Interviewer: Which surface does this binder cover?

Designer: A patch of loops and strands, edged by helices, on a PHP domain-containing protein from Chloroflexota. The 82-residue minibinder lays two helices across it. All structures and outcomes here are computed by a structural model: likely, but unverified by measurement.

Interviewer: The target sequence is: MRLDLHTHCREATACASPTVDIAERIVAAVRSRGLDGIAVTEHYTSSYAYELKALVEHHFDGNVTIIPGQEIDRVFLGIDRGVVHVVELFLPGEITFRFIAHPGHPYISDLGAFIDSSIHGIEIANPQHDHEMDQARIRELADRHGLILLTNSDAHSLSDIGTYYNEIGLEELCSRARMPRPPGADPPDVLT

The starting binder is: RSKYTDEEKIEIFKTLYKKHEEILIFLVDLLNDVQKQVREVDKKKGGNDKKYKELLEIARIIEAAIVELIKEFREKIPELDQ

Co-folded model of the target and the binder:
Amino acid sequence: MRLDLHTHCREATACASPTVDIAERIVAAVRSRGLDGIAVTEHYTSSYAYELKALVEHHFDGNVTIIPGQEIDRVFLGIDRGVVHVVELFLPGEITFRFIAHPGHPYISDLGAFIDSSIHGIEIANPQHDHEMDQARIRELADRHGLILLTNSDAHSLSDIGTYYNEIGLEELCSRARMPRPPGADPPDVLT
Amino acid sequence: RSKYTDEEKIEIFKTLYKKHEEILIFLVDLLNDVQKQVREVDKKKGGNDKKYKELLEIARIIEAAIVELIKEFREKIPELDQ
């Protein structure tokens, strides 16, 4: 599937709740990019995403997949303190896939300190934040920890949806989220 | 002008580190409370987009404060090792 897993559709459409007309505009944007779907990952909440998912399933022929999710802060309070954003994808079967968004923003001293058994992927390309990201370090950590490398738009407008995307399916995301990492890499205390 | 022994310098650093950690925990708790308020605004039918945007701006301010506090402490670590 062609999936953009990091979008802010609430901001892109400037409306607190999606309507059928808003869902039509989002579906048109997804289709115009040749995508099979998007994840809707609003800051701190998933209610917009679930409402949009329901509207799209009810009013469109199901050719566009809406993955509900959210973007949250993760603060690491250990010796190598920092702040990252984590995107959570709420997948079928009550599975949550988590990835570190745009690693380097807002602040990282040691990216490896943020990777625990709850992290399944990591963004390596994000057009909003590419200049803040160390791609070589991201690839090294992804290889070491078995993380899926992701490329997402971080869209805040409909025109930005699908500017970056992944060739990945729901089954692969689910499979990775069910595979726990070995013990001994478990995290220090984290926010949320 | 103060002159501290090596043992006094270590104790001052431990106190500052503990105070720094307490402030960070407070800011993290405040950020969590703002996230809870965002979810409460979203539960209301029709939503309140103005309040939602205000809460997001408050969250960004708190996040920026956390980042600046972390940077300030890290910049001072070499000075405290003297």

True or false: with glutamine 35 to aspartate, arginine 39 to isoleucine, aspartate 49 to alanine and isoleucine 66 to valine, the binder is predicted to bind less well than the start.

Designer: True, far less well. In the first helix, Asp35 hydrogen-bonds to target Tyr44, but Ile39 loses arginine's bond to that residue's backbone. In the second, Ala49 gives up a salt bridge to target Arg10, and Val66 makes no lasting contact. The binder shifts, losing hydrogen bonds to target Arg81. No single mutation can be blamed.

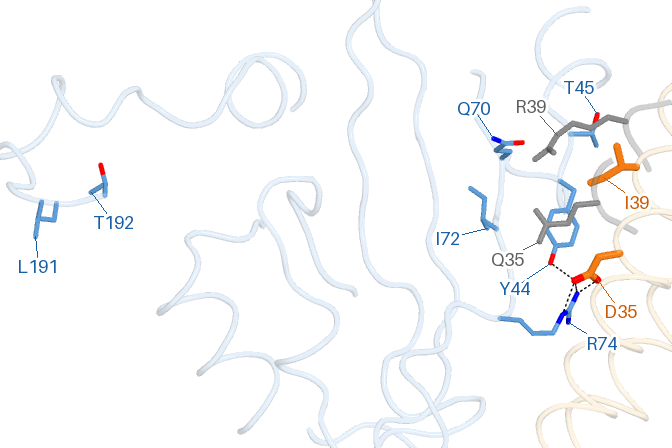
Glutamine 35 to aspartate and arginine 39 to isoleucine near target Tyr44 and Thr45, with old side chains gray, new ones orange and target residues blue. In every panel, a dashed line is a polar contact in that particular model; the text counts only contacts that most of the models share.

Interviewer: True or false: glutamine 35 to tryptophan, tyrosine 52 to arginine, lysine 71 to valine and arginine 74 to histidine strengthen predicted binding.

Designer: False; it gets far weaker, with no reliable placement of the binder. Originally Gln35, Tyr52 and Lys71 rest against target Tyr44, Arg10 and Tyr107, respectively. Putting arginine beside Arg10 might cause repulsion, but that is a guess.

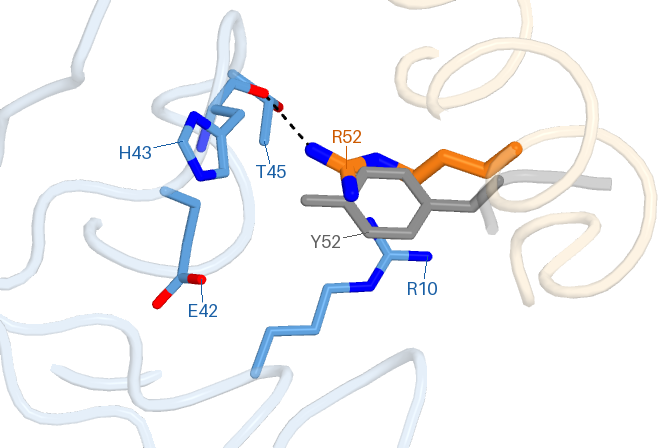
Tyrosine 52 to arginine, near target Arg10 and His43.

Interviewer: Tighter or looser after aspartate 49 to proline?

Designer: Tighter, the model predicts. The salt bridge to target Arg10 goes, and Pro49 nestles against target Cys15 and Ala16. Proline often suits the beginning of a helix, as here, and its nonpolar ring plausibly fits that loop. Binder Gly47 and Gln35 also gain hydrogen bonds to target Ser17 and Asp73, respectively. This variant becomes the running best.

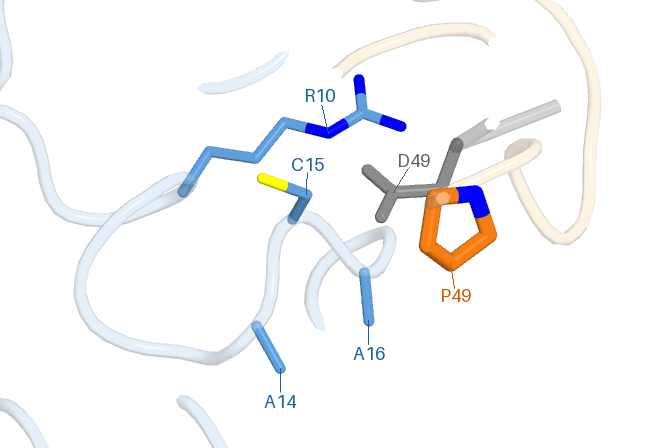
Aspartate 49 to proline, beside target Arg10, Cys15 and Ala16.

Interviewer: How would arginine 74 to histidine change the interaction?

Designer: It likely wouldn't. This second-helix position trades a hydrogen bond to target Ser109 for a hydrogen bond and packing with target Tyr107. The exchange seems even, and Arg74 stays.

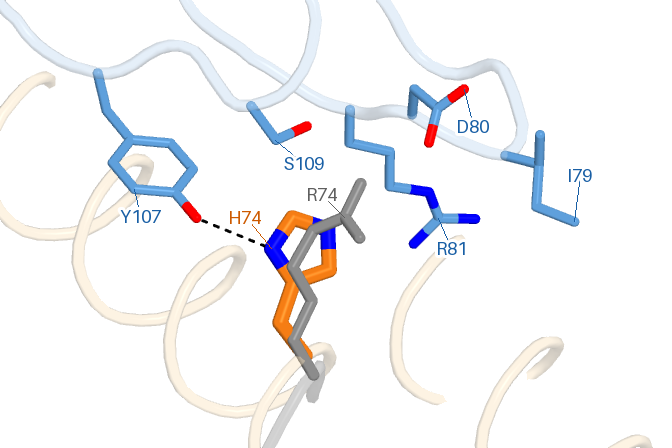
Arginine 74 to histidine, near target Tyr107 and Ser109.

Interviewer: Do tyrosine 17 to phenylalanine, histidine 20 to serine, alanine 65 to serine and isoleucine 70 to methionine strengthen the binder's hold?

Designer: Yes, predicted binding improves. In the first helix, Phe17 loses tyrosine's hydrogen bond to target Arg81 but lies against it and Gly78, while the smaller Ser20 keeps a hydrogen bond to Arg81. In the second, flexible Met70 adds target Val83 to its contacts with Arg81, Gly82 and Tyr107; Ser65 has no consistent partner. Binder Arg60 also gains a salt bridge to target Glu11. The credit can't be divided, and all four join Pro49 in the running best.

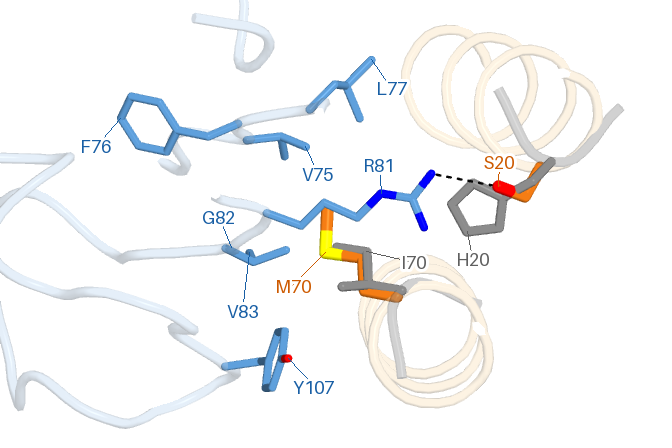
Isoleucine 70 to methionine and histidine 20 to serine, around target Arg81, Val83 and Tyr107.

Interviewer: True or false: with aspartate 29 to alanine, the binder no longer binds as well as the running best.

Designer: True, predicted binding is far weaker. Neither side chain at this first-helix position steadily touches the target, yet binder Phe17 and Ser20 lose their contacts with target Arg81. Local contacts don't explain why.

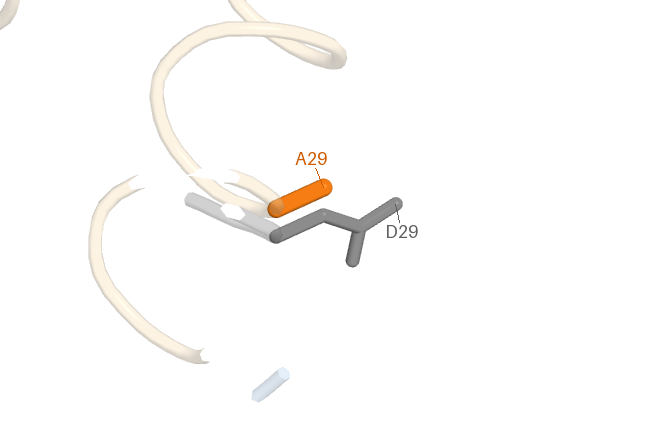
Aspartate 29 to alanine, with no target residue close enough to draw.

Interviewer: True or false: leucine 56 to alanine strengthens binding.

Designer: False; it is predicted to weaken. From the second helix, Leu56 fits against target Glu11, His43 and Tyr44. Alanine keeps none of those contacts, so leucine's nonpolar bulk probably fills useful space.

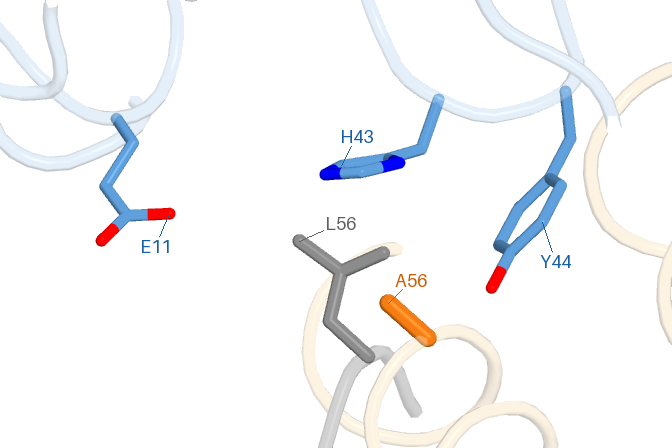
Leucine 56 to alanine, facing target Glu11, His43 and Tyr44.

Interviewer: Tighter or looser after glycine 46 to asparagine?

Designer: Neither, really, in the prediction. Both residues only graze target Ser17 from the loop between the helices. The backbone of binder Lys45 gains a hydrogen bond to Ser17, without evident benefit. Gly46 stays.

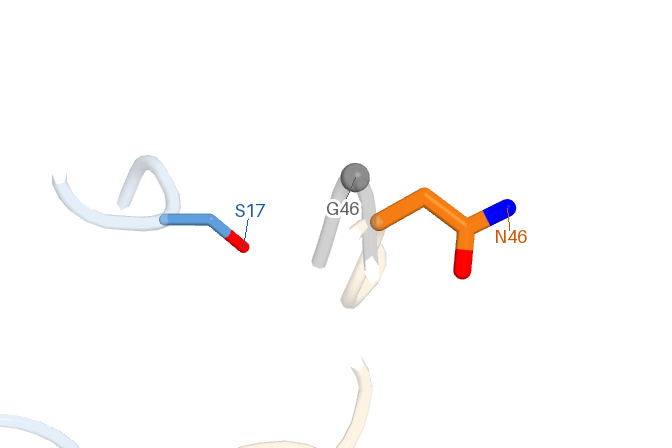
Glycine 46 to asparagine, near target Ser17.

Interviewer: How would glutamine 35 to histidine change the interaction?

Designer: Hardly at all, by the model's estimate. Like glutamine, histidine leans on target Tyr44 and hydrogen-bonds to target Asp73, so it appears to do the same job. The running best keeps Gln35.

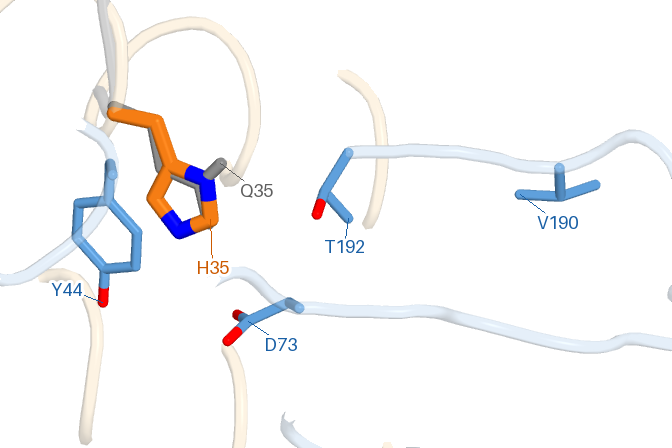
Glutamine 35 to histidine, beside target Tyr44 and Asp73.

Interviewer: Do glutamate 21 to leucine, leucine 24 to phenylalanine, arginine 39 to histidine and lysine 43 to valine strengthen the hold?

Designer: No, predicted binding is far weaker, and the model finds no convincing pose. All four lie in the first helix. Leucine cannot reproduce Glu21's salt bridge to target Arg81 or its hydrogen bond to the target's Gly78 backbone, and phenylalanine might crowd target Leu77, where Leu24 rests. Neither explanation is isolated.

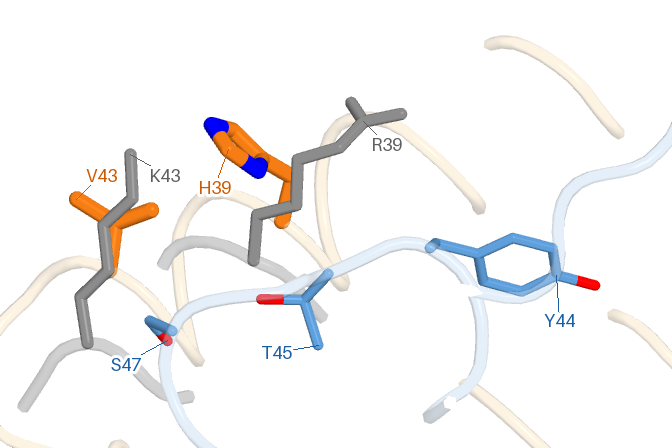
Arginine 39 to histidine and lysine 43 to valine, near target Tyr44, Thr45 and Ser47.

Interviewer: True or false: with glutamate 21 to threonine, asparagine 32 to glutamine, glutamine 35 to lysine and arginine 74 to histidine, the binder falls behind the running best.

Designer: False; it is expected to bind about as well. Thr21 hydrogen-bonds to target Arg81 in place of the salt bridge, while Lys35 forms a salt bridge with target Asp73. Gln32 bonds to the target backbone at Thr192 instead of Val190. His74 keeps a bond to the target's Ile79 backbone and adds contacts with Arg81 and Tyr107. Each finds a polar partner, perhaps explaining the tie. None is carried forward.

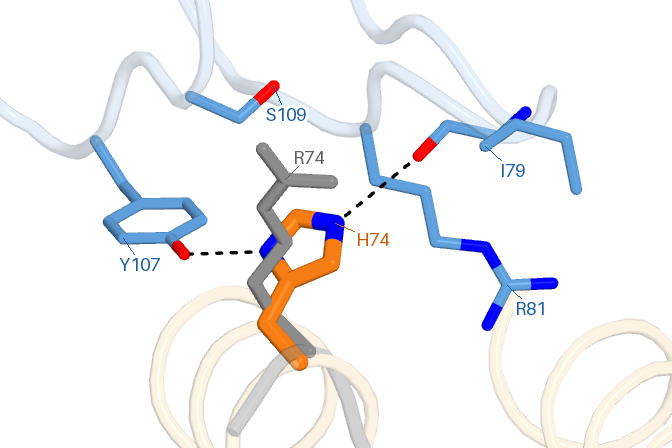
Arginine 74 to histidine, among target Ile79, Arg81 and Tyr107.

Interviewer: True or false: phenylalanine 17 to isoleucine, arginine 39 to lysine, aspartate 42 to glutamate and tyrosine 52 to arginine strengthen binding.

Designer: False; the prediction is far weaker. The binder shifts, and Ile17 and Lys39 lose steady contact with the target. Glu42 lacks aspartate's salt bridge to target Arg10, though it bonds to Thr45 and Ser47. Arg52 abandons tyrosine's packing against target Arg10 and Cys15 for hydrogen bonds to Ala16, Ser17 and Ser47. Those bonds apparently cannot offset the combined losses.

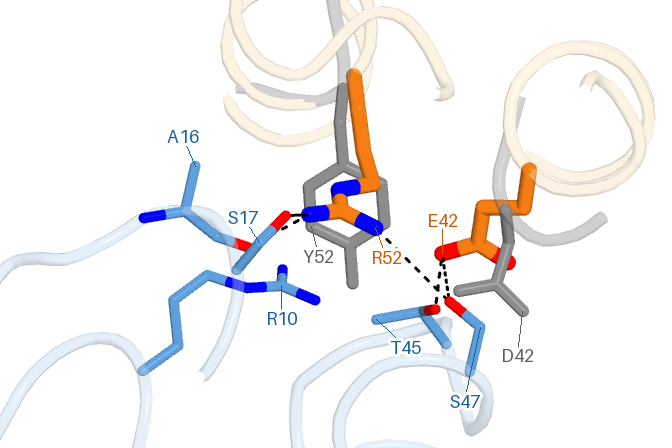
Tyrosine 52 to arginine and aspartate 42 to glutamate near target Arg10, Ser17 and Ser47, with the old binder laid onto the new pose.

Interviewer: Tighter or looser after aspartate 81 to threonine?

Designer: Neither, as modelled. This loop position near the binder's end has no stable target contact either way. Binder Arg74 loses its bond to the target's Ile79 backbone at no apparent cost. The aspartate stays.

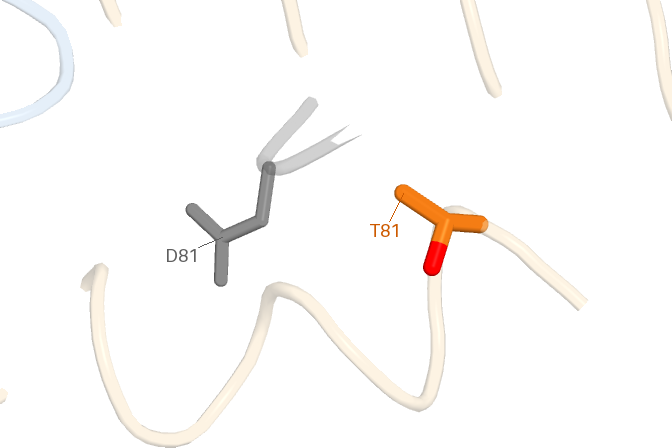
Aspartate 81 to threonine, with the old binder laid onto the new pose and no target residue close enough to draw.

Interviewer: How would glutamate 21 to arginine, leucine 31 to phenylalanine, glutamine 35 to tyrosine and aspartate 42 to glutamate change the interaction?

Designer: They are predicted to weaken it greatly, leaving no trustworthy pose. Arg21 puts positive charge where glutamate paired with target Arg81, two aromatic rings might crowd the area around target Asp73, and Glu42 lengthens Arg10's partner. Any could contribute.

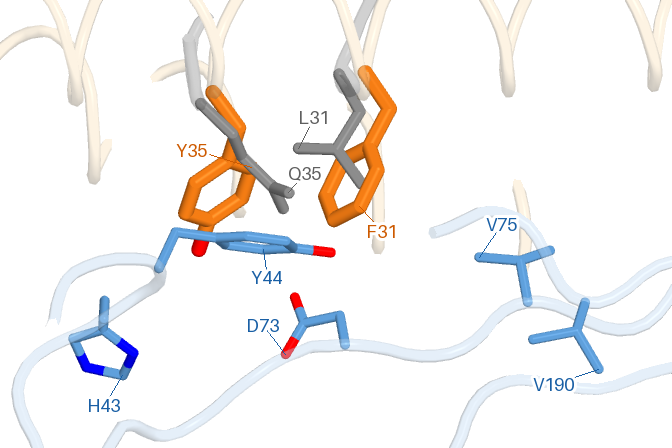
Glutamine 35 to tyrosine and leucine 31 to phenylalanine, near target Tyr44, Asp73 and Val190.

Interviewer: Do glutamate 21 to serine, leucine 56 to phenylalanine, isoleucine 66 to glutamate and arginine 74 to phenylalanine strengthen the hold?

Designer: No, computed binding is far weaker, and the binder's position is uncertain. Phe56 may be too large for leucine's space by target His43 and Tyr44, and Glu66 introduces charge near the target's nonpolar Val83. The side chains that bonded to target Arg81 and Ile79 are replaced too, so the cause remains open.

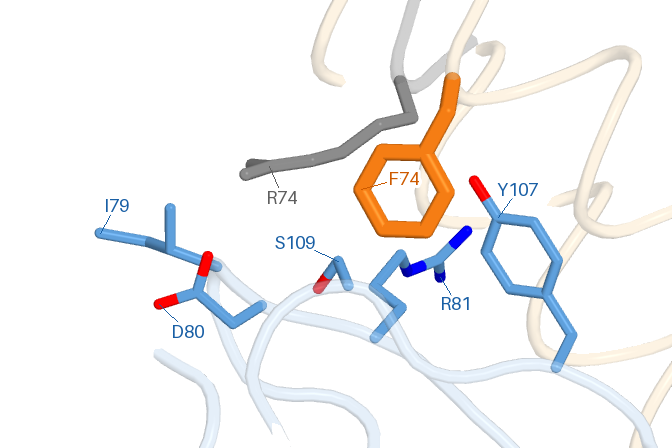
Arginine 74 to phenylalanine, near target Ile79, Arg81 and Tyr107.

Interviewer: True or false: with arginine 39 to valine, the binder no longer matches the running best.

Designer: False; predicted binding is essentially unchanged. Valine loses the hydrogen bond to the target's Tyr44 backbone but sits against Tyr44 and Thr45, suggesting that bond is dispensable. Arg39 stays.

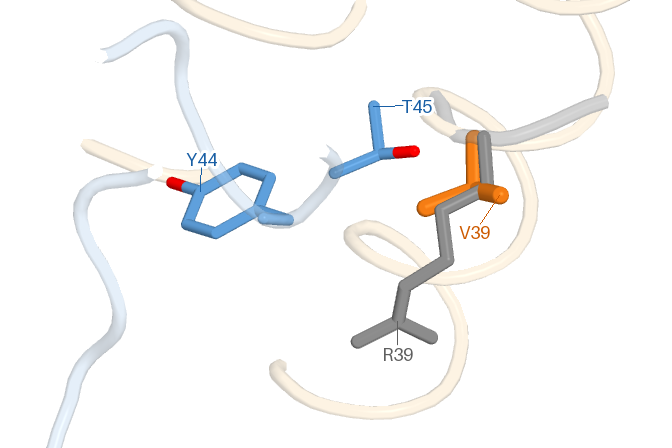
Arginine 39 to valine, beside target Tyr44 and Thr45.

Interviewer: Which design is best overall?

Designer: The one combining Phe17, Ser20, Pro49, Ser65 and Met70. It is predicted to bind far better than the start, with a confidently modelled interface.

Its sequence is: RSKYTDEEKIEIFKTLFKKSEEILIFLVDLLNDVQKQVREVDKKKGGNPKKYKELLEIARIIEASIVELMKEFREKIPELDQ

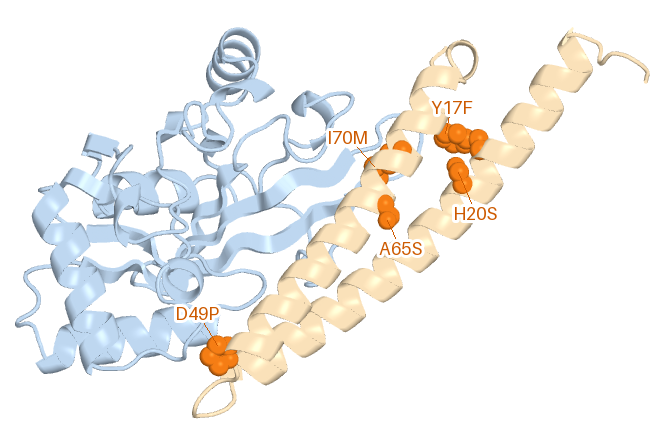
The whole final complex, with the target pale blue, the binder pale orange and side chains that differ from the start as orange spheres.

Interviewer: What does this target want from a binder?

Designer: The predictions favor proline at binder position 49, against target Cys15 and Ala16, and leucine at 56, against His43 and Tyr44. Single mutations support both. Around target Arg81, they favor Phe17, Ser20 and Met70 as a group, with a polar partner at 21. Binder Asp42 and Tyr52 meet target Arg10, while Val67 and Lys71 cover target Tyr107, though none is tested alone.

Position 35 accepts glutamine, histidine or, alongside other mutations, lysine, each able to bond with target Asp73. Valine is tolerated at 39, and histidine at 74.

Avoid alanine at 56, and at 29 despite its distance from the target. Aromatics larger than histidine at 35, arginine at 52 and glutamate at 42 also merit caution, although they appear only in combinations, all predicted to bind far less well.